Computed variants of an antibody Fv against a GST N-terminal domain-containing protein

The target is a GST N-terminal domain-containing protein, and the sequence used here may be only one domain of it. Domains of this family typically adopt a thioredoxin-like fold. No measurement enters this account: the structures and the outcomes alike are computed.

Target sequence: MITLYQFEDCPYCAMVRAVLEDLEIPYKKADVSRDKSDPVRKMLLLKSGVGTVPVAEINGEFIGESAAIIECLKKLKVG

The site combines a greasy surface with scattered charges. One helix supplies L45, L46, K47 and S48 and runs into a loop at G49 and V50. Beside it lie N59 and the strand residues I58, E61 and I63, and a second helix presents A68, E71, C72, K75 and L76. A binder therefore meets leucine and isoleucine side chains, both lysines and glutamates, and exposed backbone near G49.

The binder is an antibody Fv, numbered sequentially along each chain.

Starting design, VH then VL: VH: QVQLVQSGAEVKKPGASVKVSCETSGYTFLNHAISWVRQAPGHGLEWMGWIFTFSGYTNYAQKLQGRVTMTTDTSTSTAYMELRSLRSDDTAVYYCARGINSPRHLAYWGQGTLVTVSS VL: DIQMTQSPSSVSASVGDRVTITCRASQGIEFLVAWFQHKPGKAPKLLIYAADILQSGVPSRFSGSGSGTDFTLTISSLQPEDFATYYCQQGRGRSLTFGQGTRLEIK

The two are predicted to dock like this:
Amino acid sequence: MITLYQFEDCPYCAMVRAVLEDLEIPYKKADVSRDKSDPVRKMLLLKSGVGTVPVAEINGEFIGESAAIIECLKKLKVG
Amino acid sequence: QVQLVQSGAEVKKPGASVKVSCETSGYTFLNHAISWVRQAPGHGLEWMGWIFTFSGYTNYAQKLQGRVTMTTDTSTSTAYMELRSLRSDDTAVYYCARGINSPRHLAYWGQGTLVTVSS
Amino acid sequence: DIQMTQSPSSVSASVGDRVTITCRASQGIEFLVAWFQHKPGKAPKLLIYAADILQSGVPSRFSGSGSGTDFTLTISSLQPEDFATYYCQQGRGRSLTFGQGTRLEIK
Repeated sequence: MITLYQFEDCPYCAMVRAVLEDLEIPYKKADVSRDKSDPVRKMLLLKSGVGTVPVAEINGEFIGESAAIIECLKKLKVG
Repeated sequence: QVQLVQSGAEVKKPGASVKVSCETSGYTFLNHAISWVRQAPGHGLEWMGWIFTFSGYTNYAQKLQGRVTMTTDTSTSTAYMELRSLRSDDTAVYYCARGINSPRHLAYWGQGTLVTVSS
Repeated sequence: DIQMTQSPSSVSASVGDRVTITCRASQGIEFLVAWFQHKPGKAPKLLIYAADILQSGVPSRFSGSGSGTDFTLTISSLQPEDFATYYCQQGRGRSLTFGQGTRLEIK
């Protein structure tokens, strides 16, 4: 199960969505608050080490920043 | 109970490589990343990198980039760290560790593996 | 990489004392700090994560505080088993960095 924590109008989020779709990897979108004090935003920072979106949850592990997420997704497809 | 059991001590010459194993038990291997940390004699803790076991995605300390490779064997729930082109200052105790919900909060540690690099 | 600078390098204290160890990050790391205790011949032990969350099984005399760049670990009433070296660790982004360590000696 892959969940992408995101904003729909975020360009970096769109880049990750495009990769997920091109690689045909099933995922859910989870829109998050723009307010960084929101509990979900704090949880994402804690688990991913990154205070921005996108953040991907992949099998219980949290990966932040679009470049890192894309690299991880490509490794999943090869493996 | 979560356990991380590492391979035994090794003695190497400069220029050689070492591969340390970390066999895990008591949890689902693919649900948690493994970090590697070392400590040279008389020095502090130094993070080496982590591997996300589900994807194989890795992050290495910048100082070690190009010399370190972290891998896994899912069938044996084992993580590996290989350090190449060894130097005398790579003499250290090497630890594998697992976080709570992140490769950052290292709650569970292996017993450590002493690697000695001497000519 | 984000540098973590600990202070003091060593401290000598008596049983029952309150001890404070500080750590400063070279740039903002929000609350992404963990504290470890390390004794010779043993693996490091996680004490505190997320700046102020006490790890399960760690005595309540240990506490952490701070955010941004300045963080503290406090031992409210020092015990003989607290002789060790203490490390802070930042976890922001895609890397971890440990401080250089603080050696705590019990008088």

In the starting model, VH covers most of the site. CDR-H1 hydrogen-bonds to N59 and E61, CDR-H2 lays F52, F54 and Y57 across the strands and second helix, and CDR-H3 reaches K47, S48 and G49. VL adds E30, F31 and L32 against the leucines, and the backbone of G93 hydrogen-bonds to that of G49. Each variant below is built on the working design, which a variant replaces only if it scores better.

The first variant carries VH F52I, in CDR-H2. It is inferior by the score, and the working design stays as it was. F52 packs against E61 and I63 of the target, whereas I52 keeps only the contact with E61. A likely reason is size: isoleucine is smaller than phenylalanine and lacks its flat ring, so it covers less of the strand.

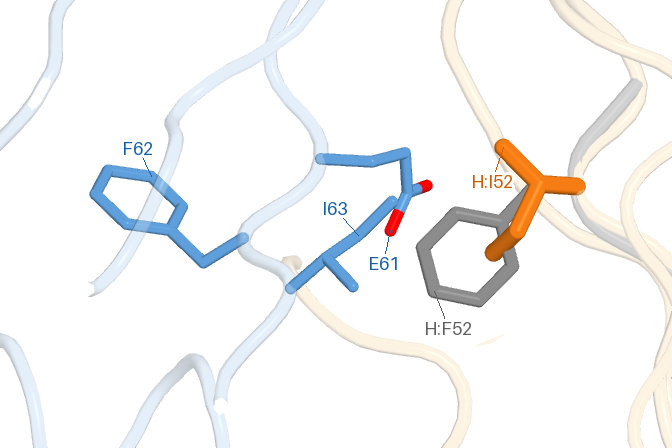
Close-up of VH F52I, with the old side chain in gray, the new one in orange and target residues E61, F62 and I63 in blue. Throughout, dashed lines are the polar contacts of just the one model drawn; a bond that most other predictions lack is treated as absent in the text.

The next variant joins VH H105F in CDR-H3 to VL R92Y in CDR-L3. The pair is predicted to be harmless, neither gaining nor losing, and it is not carried forward. F105 packs on target L46 just as H105 does, and Y92 makes only slight contact with L45 and G49, where R92 grazes G49. The side chain of VH S102 loses its hydrogen bond to the backbone of K47. Phenylalanine should suit a leucine at least as well as histidine does, but the paired result cannot show whether one mutation offsets the other.

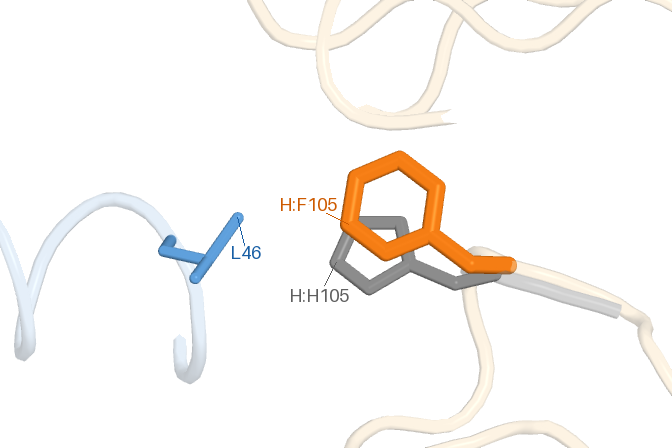
Close-up of VH H105F near target residue L46.

VL G91Y, also in CDR-L3, is predicted to be very harmful, and the mutation is dropped. G91 has no side chain and only grazes target G49. Y91 does find a partner, packing on L46, but VH H105 loses its own packing on that same leucine. The new contact evidently does not pay for itself, perhaps because so bulky a side chain crowds its neighbors.

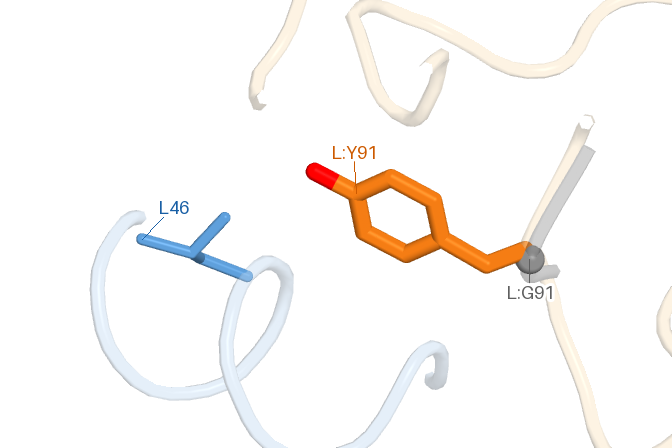
Close-up of VL G91Y near target residue L46.

VH F54R in CDR-H2 is combined with VL E30I in CDR-L1. This variant is far inferior by the score, so the working design is unchanged. F54 packs on I58, N59 and L76 of the target, and E30 packs on L45; neither replacement is placed with any confidence. A charged arginine is a poor substitute for an aromatic ring between an isoleucine and a leucine, which may explain much of the loss, though the share due to E30I is unknown.

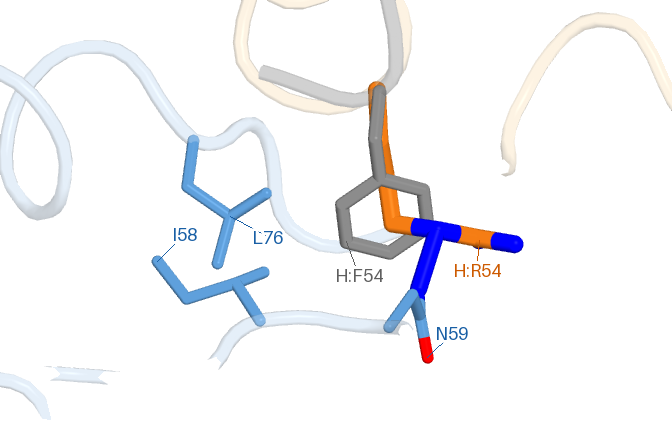
Close-up of VH F54R near target residues I58, N59 and L76.

Two CDR-H3 mutations come next, VH N101D/H105F. Together they are predicted to be helpful, and both enter the working design. D101 packs on target K47, as N101 does, and F105 keeps the packing on L46. The side chain of R104 gives up its hydrogen bond to the backbone of K47, so the contact list alone does not account for the gain. One plausible contribution is the negative charge now set beside a lysine. H105F made no difference when paired with VL R92Y, but N101D has not been tried alone.

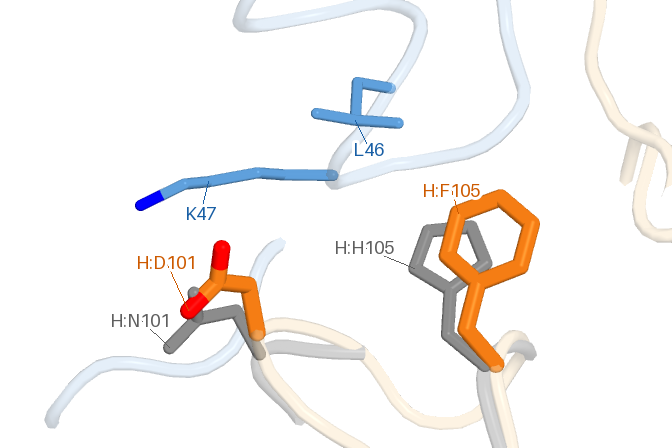
Close-up of VH N101D/H105F near target residues L46 and K47.

In VL, L32I in CDR-L1 is paired with G91M in CDR-L3. The variant is inferior by the score and is set aside. L32 packs on target L45 and G49, while I32 holds only L45; M91, like G91, merely grazes G49. Elsewhere VH D101 forms a salt bridge with K47 and Y57 reaches I63, but Y57 leaves A68 and R104 no longer packs on G49. The lost contacts around G49 fit the poorer score, without showing which mutation is responsible.

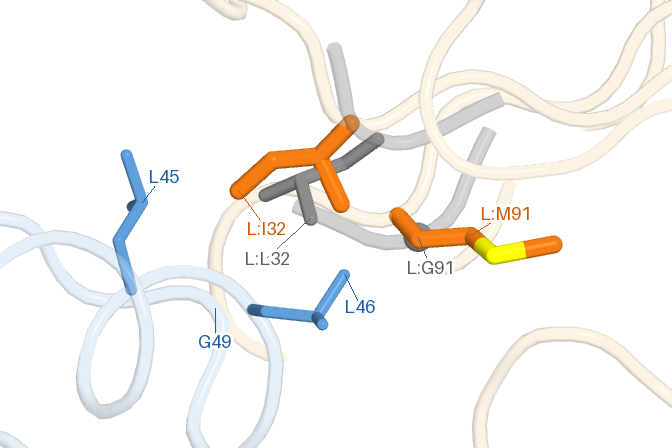
Close-up of VL L32I/G91M near target residues L45, L46 and G49.

VL I29V, in CDR-L1, is a neutral change by the score, and the working design keeps I29. Neither side chain has a steady contact with the target. Trimming one greasy residue to a slightly smaller one, away from the interface, would be expected to matter little.

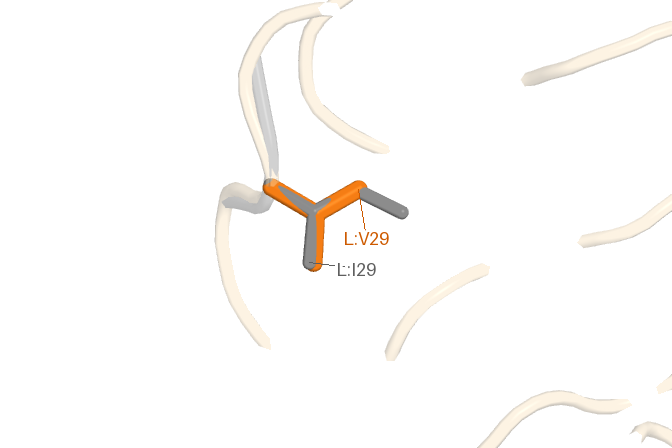
Close-up of VL I29V, where no target residue is close enough to be drawn.

The CDR-H3 pair VH D101Y/R104H is predicted to be harmful and is not kept. Y101 packs on both L46 and K47 of the target, one residue more than D101 manages. H104, however, makes only faint contact with K47, S48 and G49, where R104 packs on S48 and G49 and its side chain hydrogen-bonds to the backbone of S48. The shorter histidine probably cannot replace the long arginine, though the loss of the acid at 101 may also count.

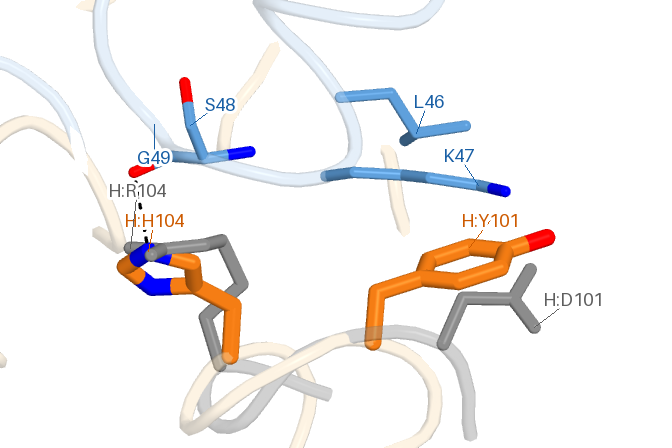
Close-up of VH D101Y/R104H near target residues L46, K47, S48 and G49.

VL G91Q/G93A alters two glycines of CDR-L3. The variant is far inferior by the score, and both glycines stay. Q91 grazes target G49 much as G91 does, but A93 has no steady contact, so the backbone hydrogen bond between G93 and G49 is gone. VL R92 gains a side-chain hydrogen bond to the G49 backbone and packs on L45, and VH T53 gains a backbone hydrogen bond to E61. Against that, VH Y57 and VL R94 both leave A68, and VH R104 leaves G49. Even small added side chains may be too much here, but the two positions are not separated.

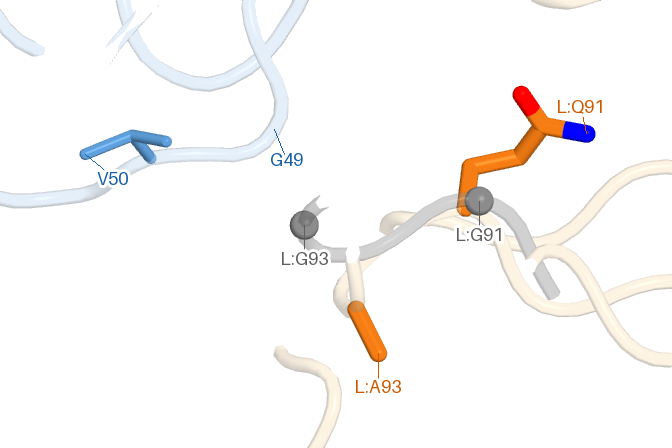
Close-up of VL G91Q/G93A near target residues G49 and V50.

VH N31Y in CDR-H1 is combined with Y57R in CDR-H2. The result is predicted to be very harmful, and the working design stands. N31 hydrogen-bonds to target N59, and Y57 packs on A68, E71 and C72; the model places neither Y31 nor R57 reliably against the target. Arginine lacks the aromatic ring that covers this helix, a probable part of the loss, while the effect of N31Y alone remains open.

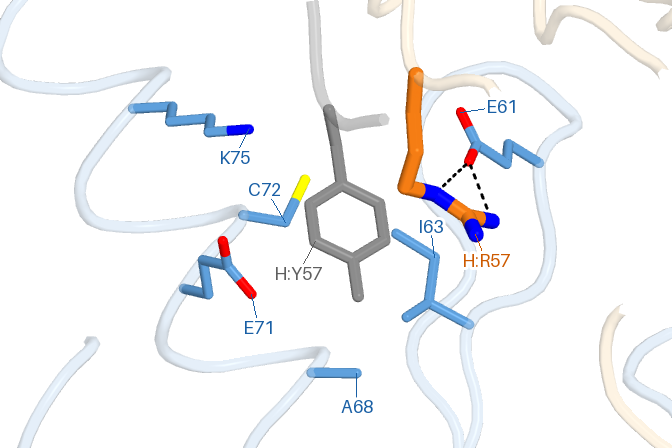
Close-up of VH Y57R near target residues E61, I63, A68, E71, C72 and K75.

VH G56W in CDR-H2 is joined to D101W in CDR-H3. This variant is inferior by the score and goes no further. W56 touches target K75 only lightly, as G56 does. W101 packs on L46 as well as K47, and F54 picks up E61, yet N31 loses its hydrogen bond to N59. As with D101Y, a large ring at 101 adds contact without a better score, which is consistent with a benefit from the acid's charge, although another mutation was present both times.

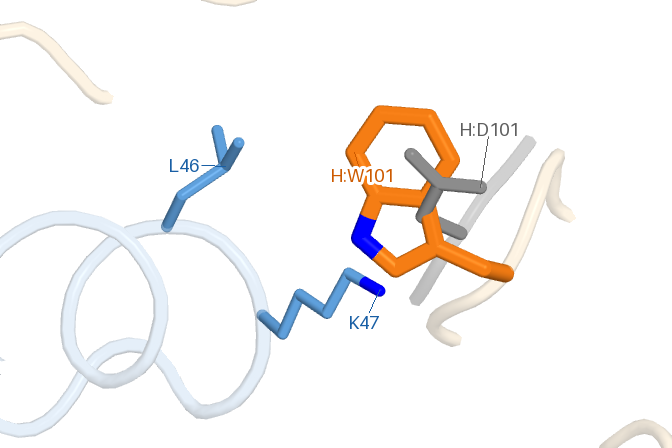
Close-up of VH D101W near target residues L46 and K47.

VL F31E, in CDR-L1, is superior by the score, and E31 joins the working design. The contacts would not suggest it: F31 packs on target L45 and L46, while E31 only brushes them. VL A50, in CDR-L2, now packs on L46. The target carries lysines at 42 and 47 in this region, so a general charge attraction may help, but no salt bridge is seen and the gain is not fully explained.

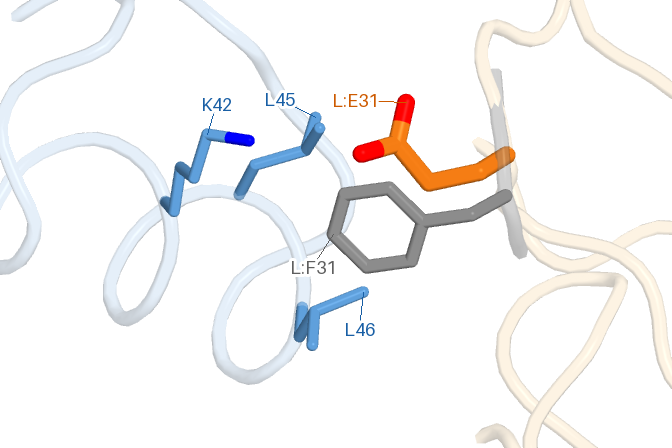
Close-up of VL F31E near target residues K42, L45 and L46.

VH F105H, which restores the starting histidine, is paired with VL R92Y. The variant is predicted to be harmful, so F105 and R92 remain. F105 packs on target L46, but H105 hardly meets it; Y92 lightly touches L45, G49 and G51. VH R104 also stops packing on S48. Histidine is more polar than phenylalanine and so probably a weaker match for leucine, though R92Y could share the blame.

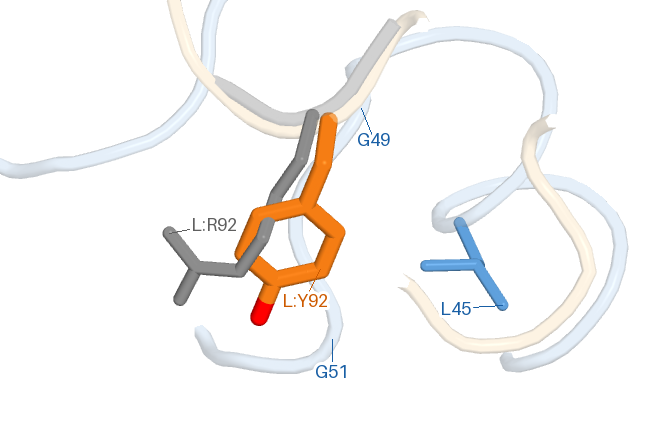
Close-up of VL R92Y near target residues L45, G49 and G51.

VL G93S tests the CDR-L3 glycine by itself. It is inferior by the score, and G93 is retained. The backbone hydrogen bond to target G49 survives, so its loss cannot be the reason. The added side chain itself may be unwelcome in this tight spot, but the contacts do not show why.

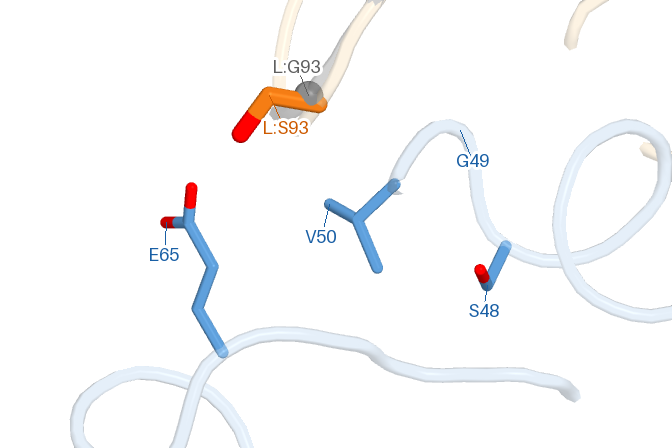
Close-up of VL G93S near target residues S48, G49, V50 and E65.

At the same position, VL G93P is likewise predicted to be harmful, and glycine stays once more. P93 loses the backbone hydrogen bond to G49 and has only faint contact with S48, G49, V50 and E65 of the target. VL R94 gains packing on I63 and a side-chain hydrogen bond to the backbone of G64, and VH Y57 also reaches I63, without rescuing the score. As with serine, extra bulk at 93 appears to be a cost.

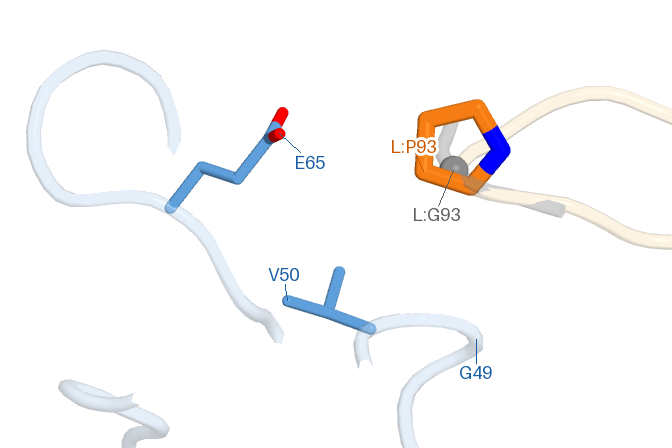
Close-up of VL G93P near target residues G49, V50 and E65.

VH A33F in CDR-H1 is combined with VL I29V. The pair is predicted to be helpful, and both mutations are carried forward. A33 only skims target E61, whereas F33 packs on E61 and I63. F52 extends to I58 and C72, and the backbone of D101 hydrogen-bonds to K47. V29 still has no steady contact, and I29V was neutral by itself in an earlier background, so the gain most likely comes from A33F, whose large ring can cover the greasy strand.

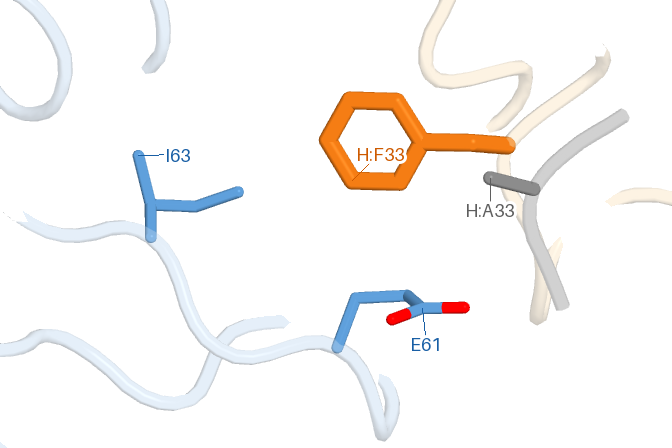
Close-up of VH A33F near target residues E61 and I63.

The last variant joins VH F54M to VL G91Q. It is far inferior by the score, and the working design keeps F54 and G91. M54 still packs on N59 and L76 of the target but loses I58, and Q91 only grazes G49. VH H32 gains a hydrogen bond to E61, S55 packs on K75 and D101 forms a salt bridge with K47. In exchange, the backbone hydrogen bonds of L30 to N59 and of D101 to K47 disappear, as does the one from the S102 side chain to the backbone of L46. Methionine is greasy but has no ring, which may matter at 54; G91Q may contribute too.

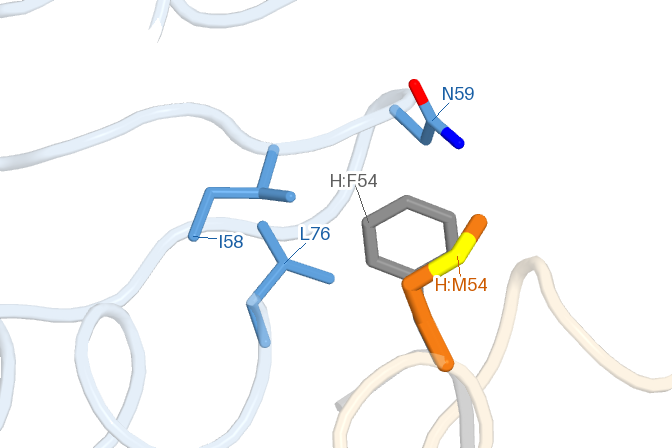
Close-up of VH F54M near target residues I58, N59 and L76.

The overall best is therefore the design carrying VH A33F/N101D/H105F and VL I29V/F31E, predicted to be far superior to the starting design.

Final design, VH then VL: VH: QVQLVQSGAEVKKPGASVKVSCETSGYTFLNHFISWVRQAPGHGLEWMGWIFTFSGYTNYAQKLQGRVTMTTDTSTSTAYMELRSLRSDDTAVYYCARGIDSPRFLAYWGQGTLVTVSS VL: DIQMTQSPSSVSASVGDRVTITCRASQGVEELVAWFQHKPGKAPKLLIYAADILQSGVPSRFSGSGSGTDFTLTISSLQPEDFATYYCQQGRGRSLTFGQGTRLEIK

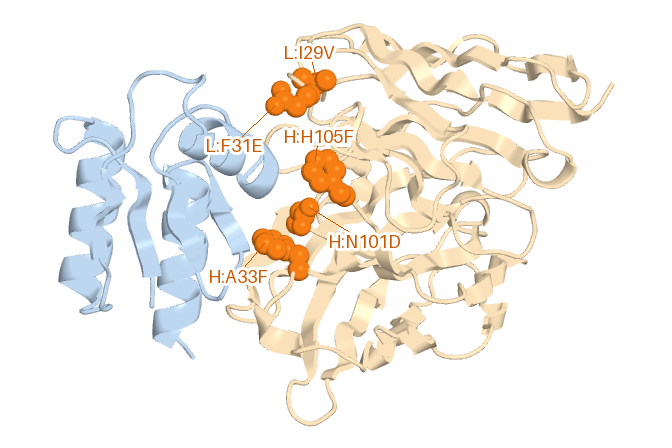
The whole final complex, with the target in pale blue, the binder in pale orange and the side chains that differ from the start as orange spheres.

For this target, the predictions favor a VH built around aromatic side chains. Phenylalanine at 33, 52 and 54 and tyrosine at 57 cover the strands and second helix; isoleucine at 52 scores worse, and arginine or methionine at 54 and arginine at 57 appear in variants that score much worse. In CDR-H3, an acid at 101 beside K47 looks preferable to a large ring, and phenylalanine at 105 looks preferable to histidine, though both lessons rest on combined mutations. R104 is best left as a long, charged residue that can reach the backbone around S48, a lesson also drawn from a pair. N31 and S102 supply polar contacts worth preserving, although S102 was never varied.

In VL, the clearest advice is to keep glycine at 93, since serine and proline each score worse alone. Glycine also looks best at 91: tyrosine alone is strongly unfavorable, and methionine and glutamine appear only in losing pairs. L32 offers useful greasy contact with L45 and G49, glutamate is favored over phenylalanine at 31, and position 29 tolerates either isoleucine or valine. What to avoid, then, is bulk near G49, charge in place of the CDR-H2 rings, and the assumption that one more contact means a better predicted binder.